The target was a bacterial thioredoxin family protein.

Target sequence: MKFVELKSQEMLEELKKEGKYLLYFKTSTCNVCDVMQEKIKEKFEDIDLSMGLVQIETMPALRGQYLVFSGPTLLVFDGEKEIHRESRFIELDRLERVLDLWLS

Starting nanobody, numbered sequentially along the chain: QVQLVESGGGSVQAGGSLRLSCAASGSTSSIIAMGWFRQAPGKEREGVAALDVSDGSTYYANSVKGRFTVSLDNAKNTVYLQMNSLKPEDTALYYCAALARPDGDGGGSVYILYWGQGTQVTVSA

Predicted structure:
């Protein structure tokens, strides 16, 4: 899985052109967010998807755009459709099942 | 399950005002946030305004800040969007959305996003 730090709306629009992608929302002071991000990287190393990393402080308008009120928050997109959402205690085995069913 | 019904759309001249309503029904105690989205022809759906049900915090798109106000009537499970100083660029299909945490998952991480059918807003020059 390829991680892309999103620092602008333009970078988000480039990510969306991939058609299938993830978003991961975090705060700058969230150590749990960083640990979870590393676990996702390890578990999904071989998956050909991009995950946009959003620090909410850098792009605060995205909080309202995606209804993100807890960190961390992980979103899965198929084009314009949000197909999966998890917040706080993201379950990696569940995420694996979602991705496997979706990409099969 | 949550159902959302929007109302209050219509046609208005530039500079005018409209008030949209979104009534929630079903498992409304599971709702943790509500918001308004819009989609103009040939464009992606965009977030307009959102409200955190727990503390009343509000969030706005830059294009509507100062003109639009989102509010909640907890007794009626109804979210409103007051739209003032309307512009032709505000013409779109407006959707209500609700973010819910399903019953029976008392520490769960999965959230469900519910959508209404949409209500048309048309602003003429």
């Amino acid at each position: 899985m390829k991680f892309v730090e999103l620092k602008s709306q333009e970078m988000l629009e480039e990510l969306k052109k991939e058609g299938k992608y993830l978003l991961y929302f975090k705060t700058s002071t969230c150590n749990v967010c960083d640990v979870m991000q590393e676990k996702i990287k390890e578990k999904f190393e071989d998956i050909d998807l991009s995950m946009g990393l959003v620090q909410i402080e850098t792009m605060p308008a995205l909080r309202g755009q995606y209804l993100v009120f807890s960190g961390p928050t992980l979103l899965v997109f198929d084009g314009e459709k949000e197909i999966h959402r998890e917040s706080r205690f993201i379950e990696l085995d569940r995420l694996e099942r979602v991705l496997d069913l979706w990409l099969s | 399950q949550v159902q959302l019904v929007e109302s209050g759309g219509g046609s208005v001249q530039a500079g005018g005002s409209l008030r949209l309503s979104c009534a929630a029904s079903g498992s409304t105690s599971s709702i943790i946030a509500m918001g308004w989205f819009r989609q103009a022809p040939g464009k992606e759906r965009e977030g307009v305004a959102a409200l955190d049900v727990s503390d009343g915090s509000t969030y706005y798109a830059n294009s509507v800040k100062g003109r639009f106000t989102v509010s909640l009537d907890n007794a009626k499970n109804t979210v409103y969007l007051q739209m003032n100083s309307l512009k032709p660029e505000d013409t779109a299909l407006y959707y209500c959305a609700a973010l819910a945490r399903p019953d029976g998952d008392g520490g769960g991480s999965v959230y469900i996003l519910y959508w209404g059918q949409g209500t048309q807003v048309t602003v003429s020059a």

All structures and binding effects were computed rather than measured, and may be in error.

The first variant carried S109H+V110Y in CDR3. Binder S109 formed hydrogen bonds with target E86, R94 and the F89 backbone, and paired its main chain with target S87; binder V110 lay against E86 and R94. Checked in silico, the variant looked like a poorer binder. It could not be placed reliably on the target. Two rings may have crowded this segment, although their effects were not separated.

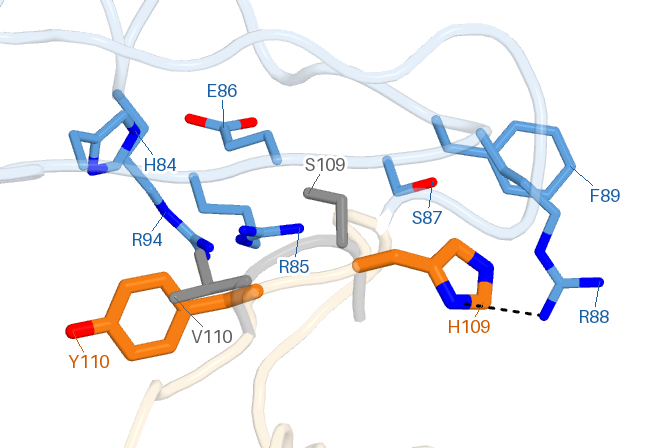
S109H+V110Y near target E86, S87, F89 and R94, with old side chains in gray, new ones in orange and target residues in blue. The close-ups each come from a single predicted structure, whose polar contacts are dashed; the text follows the consensus of the predictions, so the two can differ.

V110R replaced only the valine resting on target E86 and R94. Judged against the template, still the starting design, its predicted hold was neither firmer nor looser. The arginine merely grazed target R85 and R94, suggesting that the valine's packing could be given up or compensated for. The substitution was not kept.

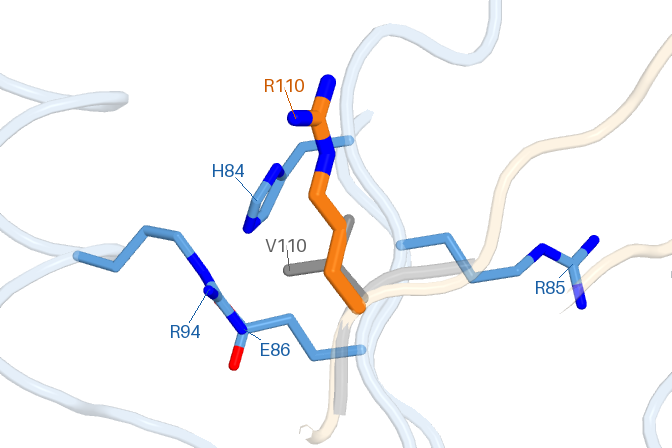
V110R beside target R85, E86 and R94.

A33M lengthened a CDR1 side chain that touched target F69. The predicted outcome was essentially unchanged affinity, and alanine was retained. Methionine reached target L67, V68 and F69. Binder I32 gained contact with F69, and binder A50 and Y59 with target G64, but binder D52 and Y59 lost F69. These gains and losses may have cancelled.

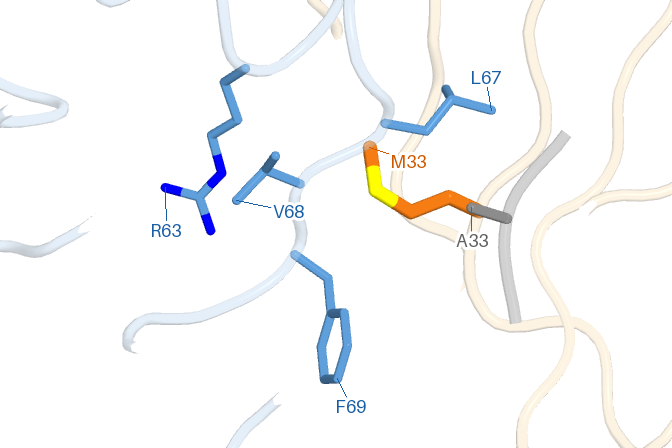
A33M with target L67, V68 and F69.

Y59F+L99F altered a CDR2 tyrosine lying against target R63 and F69 and a CDR3 leucine lying against target R85. The substitutions were predicted to compromise affinity severely and were discarded. No dependable binding geometry emerged, so the contacts could not show whether the missing hydroxyl, the added ring or both were responsible.

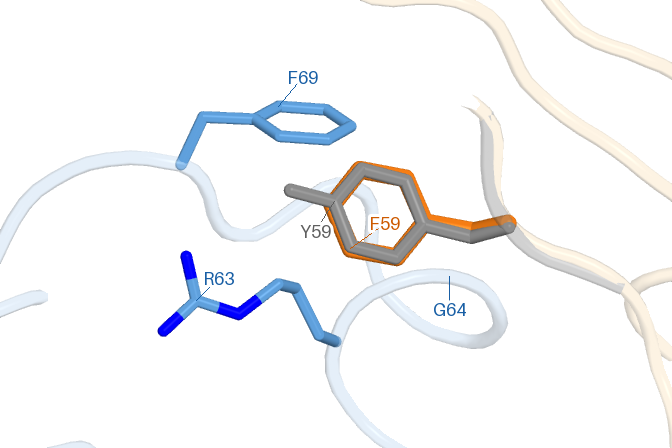
Y59F near target R63, G64 and F69, with the variant laid onto the earlier design's pose.

V110N put a small amide in place of the valine contacting target E86 and R94. In silico, this looked like a step down in binding, and valine stayed. The modelled complex was uncertain. Since arginine had been tolerated, the position may need some aliphatic surface, which valine and the arginine stem offer more of than asparagine does.

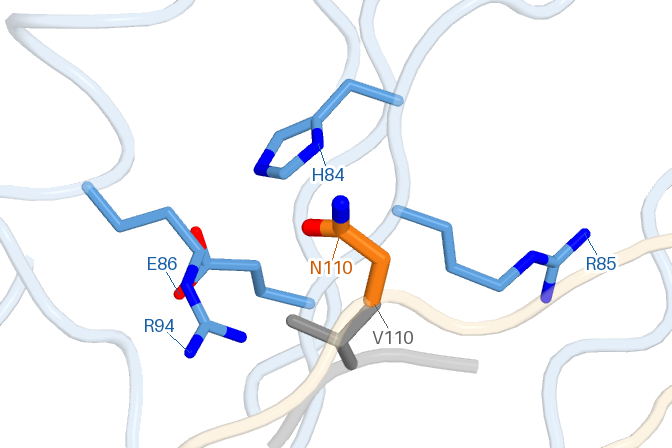
V110N beside target R85, E86 and R94.

Y111F removed the hydroxyl from a CDR3 residue that shared a main-chain hydrogen bond with target R85 and leaned on R85 and S87. Relative to the template, the computed hold was about the same. Phenylalanine preserved these contacts, implying that the hydroxyl contributed little. The template was unchanged.

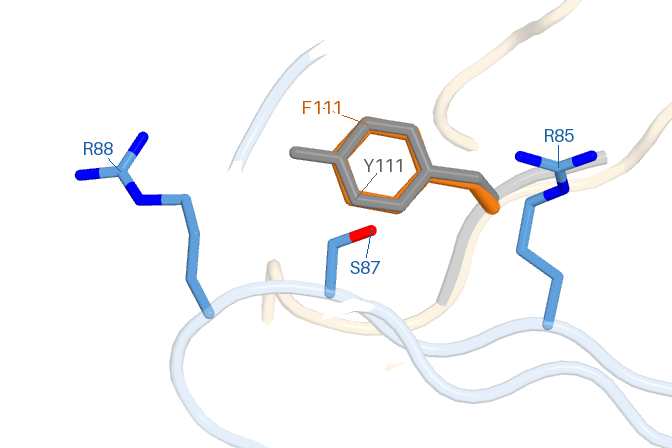
Y111F with target R85, S87 and R88.

I32V+G107S changed a CDR1 residue with no persistent target contact and a CDR3 glycine that brushed target F89. The predicted outcome was a gain of affinity, and the variant became the template. Binder V32 still made no stable contact, whereas S107 formed a hydrogen bond with target R94. That bond was a plausible contributor, but neither substitution was tested alone.

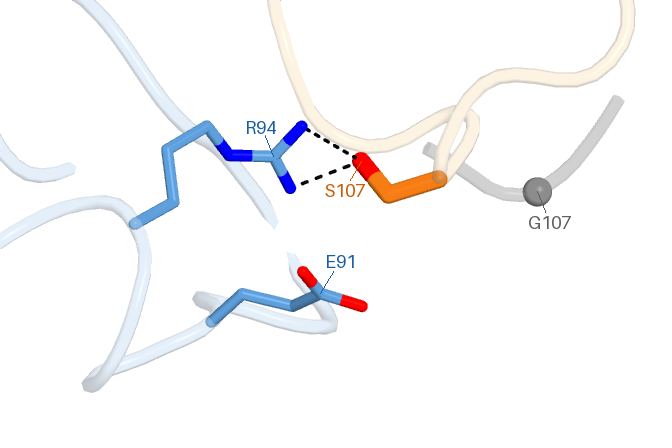
G107S near target E91 and R94, with the old binder laid onto the new pose.

S109D+V110Q replaced the serine bonded to target E86, S87, F89 and R94, together with the valine against E86 and R94. The pair was predicted to weaken binding greatly and was not adopted. No trustworthy pose was obtained. A carboxylate near target E86 could have been repelled, although the glutamine may also have contributed.

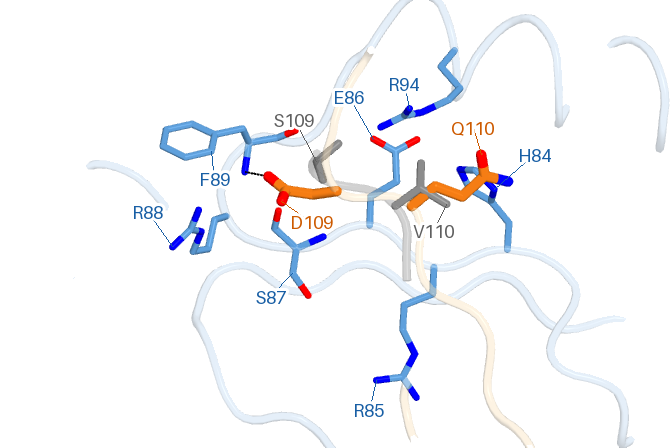
S109D+V110Q with target E86, S87, F89 and R94.

S107D+S109T altered two binder serines that both bonded to target R94, with S109 also engaging E86, S87 and F89. Evaluated in silico, the variant appeared to bind less well, and both serines stayed. D107 only skimmed target R88 and F89. T109 kept the E86 and S87 bonds and the F89 packing, but lost the bonds to R94 and the F89 backbone. Release of R94 or crowding by the added methyl group might explain the decline.

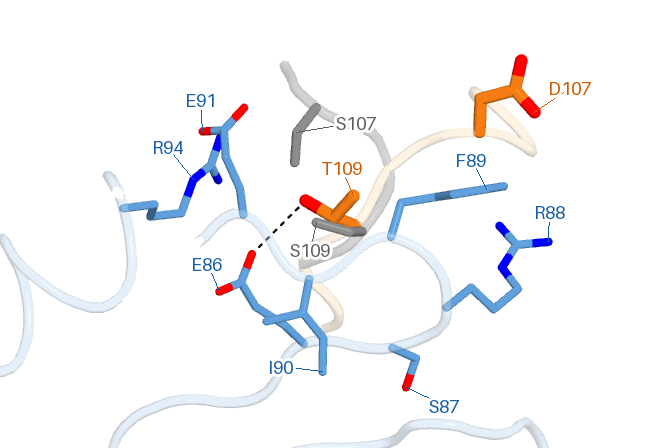
S107D+S109T among target E86, S87, R88, F89 and R94.

Y59G removed a CDR2 side chain that, in this template, made only glancing contact with target G64. By comparison with the template, the predicted hold was far looser, and tyrosine was kept. The variant had no well-defined pose. So slight a contact did not explain the loss, but the ring had covered target R63 and F69 in the starting model and may also have supported the binder's own structure.

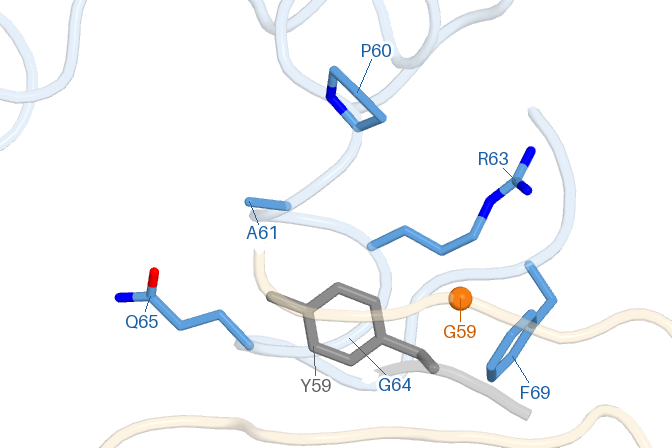
Y59G near target R63, G64, Q65 and F69.

Y111E introduced an acid where tyrosine paired with the backbone of target R85, lay against R85 and S87, and now also bonded to R88. The prediction was a gain of affinity, and the substitution joined the template. Glutamate kept the R85 backbone bond and packing, and formed a hydrogen bond with S87. Binder R101 also gained contact with target R88, and binder S107 a bond to target E91. A negative charge probably suited this arginine-rich stretch better than an aromatic ring did.

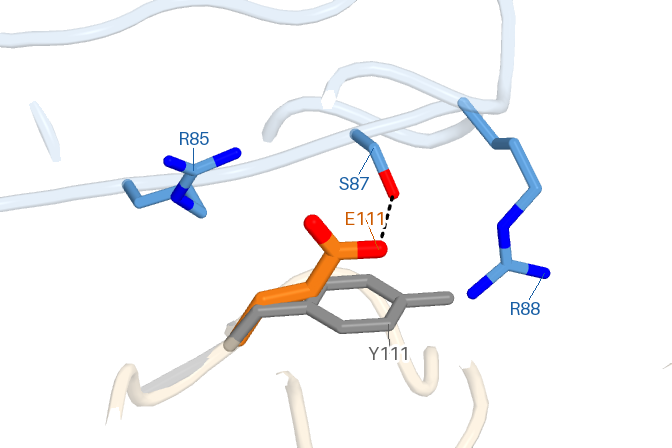
Y111E with target R85, S87 and R88.

A33P placed proline at the CDR1 position touching target F69. The substitution was predicted to reduce affinity sharply and was dropped. Proline still touched F69, but binder Y59 moved from target R63 and F69 to G64, and binder R45 gained a backbone hydrogen bond to target Q65. Proline's constrained backbone may have distorted CDR1 and shifted the neighboring packing.

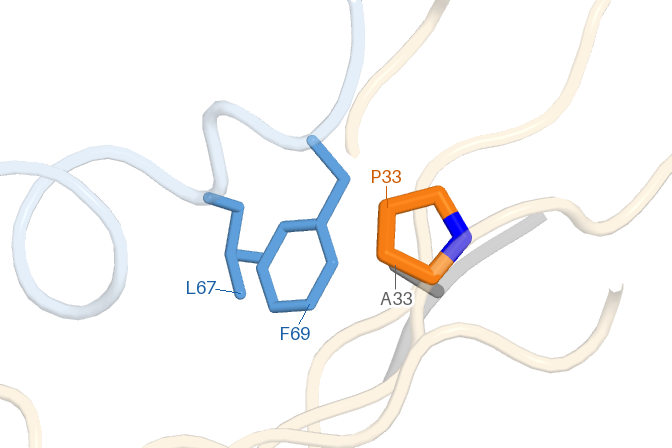
A33P beside target L67 and F69.

A33G+M34V trimmed the same alanine against target F69 and the adjacent methionine, which had no lasting target contact. Checked in silico, the variant looked like a stronger binder, and it became the template. G33 lightly touched F69, V34 lightly touched target L67 and F69, and binder L99 now packed against F69. The smaller residues may have let the target ring settle against CDR3, although neither could be credited individually.

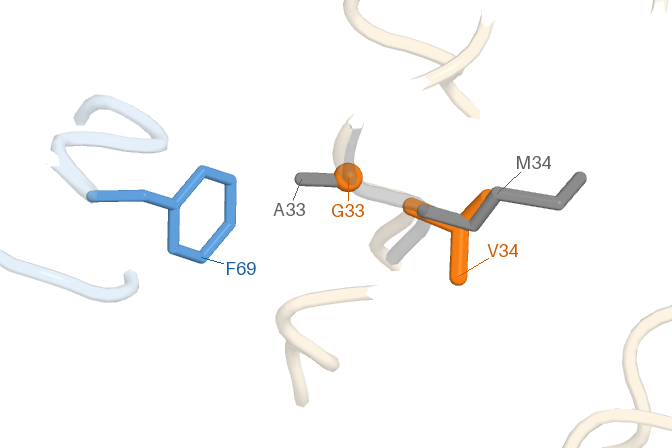
A33G+M34V with target F69.

G35N+G108K added side chains to two binder glycines: G35 grazed target L67, and the G108 backbone bonded to target R88. Judged against the template, the modelled hold was much looser, so both glycines remained. N35 bonded to the target G64 backbone and packed against L67, while K108 kept the R88 bond. Binder S107 and L113 gained contacts with target R94 and L67, respectively. However, binder Y59 lost target F69, and binder E111 lost its main-chain bond to target R85. These losses may have outweighed the additions, and lysine near R88 may have added repulsion.

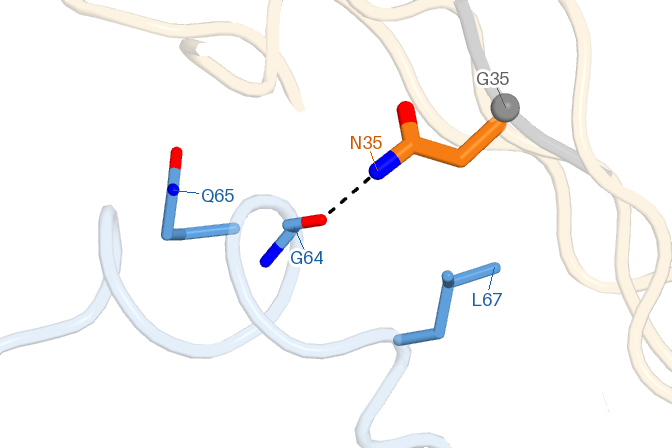
G35N near target G64, Q65 and L67.

S109E changed only the serine bonded to target E86, S87, F89 and R94. The predicted outcome was a loss of affinity, and serine was retained. Glutamate kept just the S87 main-chain bond and the F89 packing, while binder G108 lost its bond to target R88. A longer, acidic side chain probably fitted poorly beside E86 and displaced the loop.

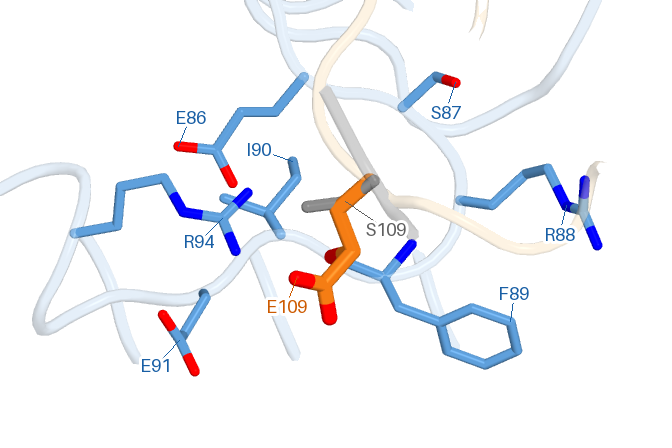
S109E among target E86, S87, R88, F89 and R94.

L51I+S109A altered a CDR2 leucine that brushed target F69 and the serine bonded to E86, S87, F89 and R94. The substitutions were predicted to spare affinity but were not carried forward. I51 remained marginal, and A109 kept only the S87 main-chain bond and the F89 packing. Binder S107 gained a bond to target R94, and binder A50 lost target F69. Small size may thus have mattered more than the hydroxyl at position 109, although compensation by S107 or I51 was possible.

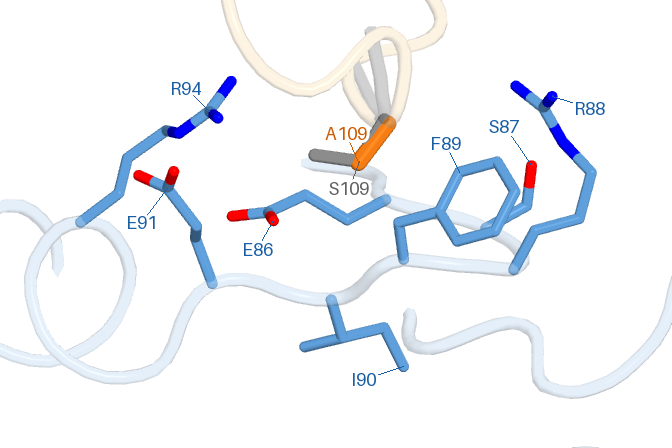
S109A with target E86, S87, F89 and R94.

G33L placed a branched side chain where glycine lightly touched target F69. In silico, this looked like a much poorer binder, and glycine stayed. Leucine packed against target R63 and F69, but binder D52 lost F69, and binder Y59 traded R63 for G64. Binder E111 also lost the salt bridge it made with target R85 in the template. Because flexible methionine had been tolerated in the starting design, leucine's shape or its altered surroundings seemed a likelier cause than bulk alone.

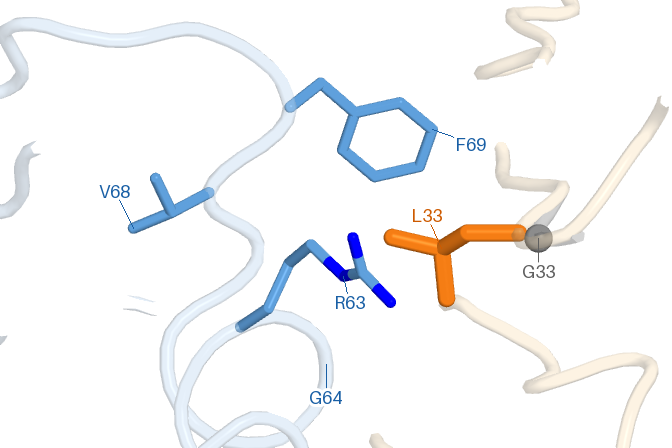
G33L near target R63, G64 and F69, with the old binder laid onto the new pose.

R101W+S109N replaced a CDR3 arginine that bonded to target S70 and lay against the like-charged R88, along with the serine engaging target E86, S87, F89 and R94. Set against the template, the computed hold was far looser, and the variant was discarded. N109 reproduced the serine's contacts. W101 still touched R88 but lost the S70 bond, and the salt bridge from binder E111 to target R85 disappeared. Any relief of repulsion was apparently outweighed, though the loss could not be assigned to either substitution.

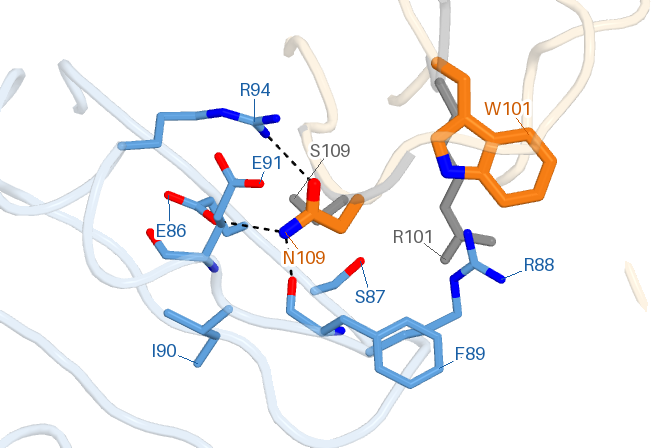
R101W+S109N with target E86, S87, R88, F89 and R94.

L99M+G106K changed the leucine lying against target F69 and R85 and a CDR3 glycine without consistent target contact. The predicted outcome was lower affinity, and the template stood. M99 kept R85 but lost F69, while K106 found no regular partner. The lost packing, reduced loop flexibility or the added positive charge could each have contributed.

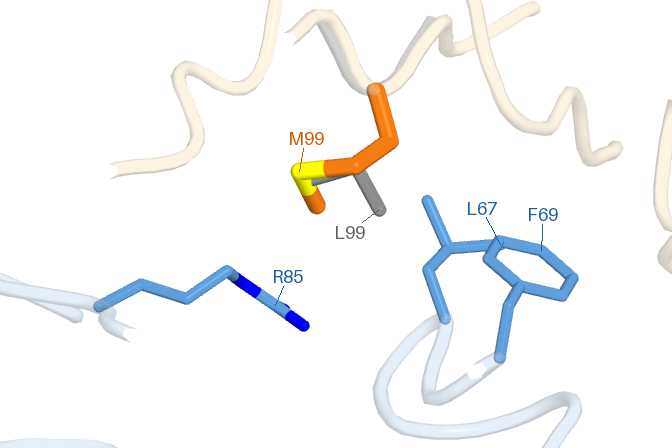
L99M near target L67, F69 and R85.

The best design carried I32V+A33G+M34V+G107S+Y111E. It was predicted to bind far better than the starting nanobody, and its interface was modelled with confidence.

Final sequence: QVQLVESGGGSVQAGGSLRLSCAASGSTSSIVGVGWFRQAPGKEREGVAALDVSDGSTYYANSVKGRFTVSLDNAKNTVYLQMNSLKPEDTALYYCAALARPDGDGSGSVEILYWGQGTQVTVSA

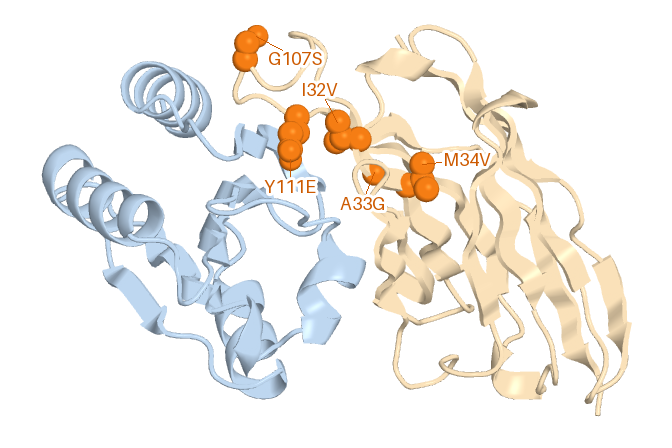
The final complex, with the target in pale blue, the binder in pale orange and side chains that differ from the start as orange spheres.

Overall, the predictions favored a CDR3 that paired its backbone with target R85 and S87 through binder positions 111 and 109. Glutamate was preferred to an aromatic residue at 111. Position 109 suited serine and tolerated alanine, whereas every variant with a larger residue there fared worse, though most carried a second substitution. Position 110 accepted valine or arginine but not asparagine. Serine at 107, within reach of target E91 and R94, was favored together with V32.

Around target R63, L67 and F69, the predictions favored binder G33 with V34, a retained tyrosine at 59, and packing of binder A50, D52 and L99 against F69. Framework F37, E44 and G47 contacted target Q65 and L67, K16, and Q65, respectively, but were never varied. The predictions argued against proline or leucine at binder position 33 and glycine at 59 and, from paired substitutions only, against replacing binder G35, L99 or R101 or adding lysine at 106 or 108. New local contacts brought no predicted benefit when they drew binder Y59 away from target R63 or F69, or loosened binder E111 from target R85.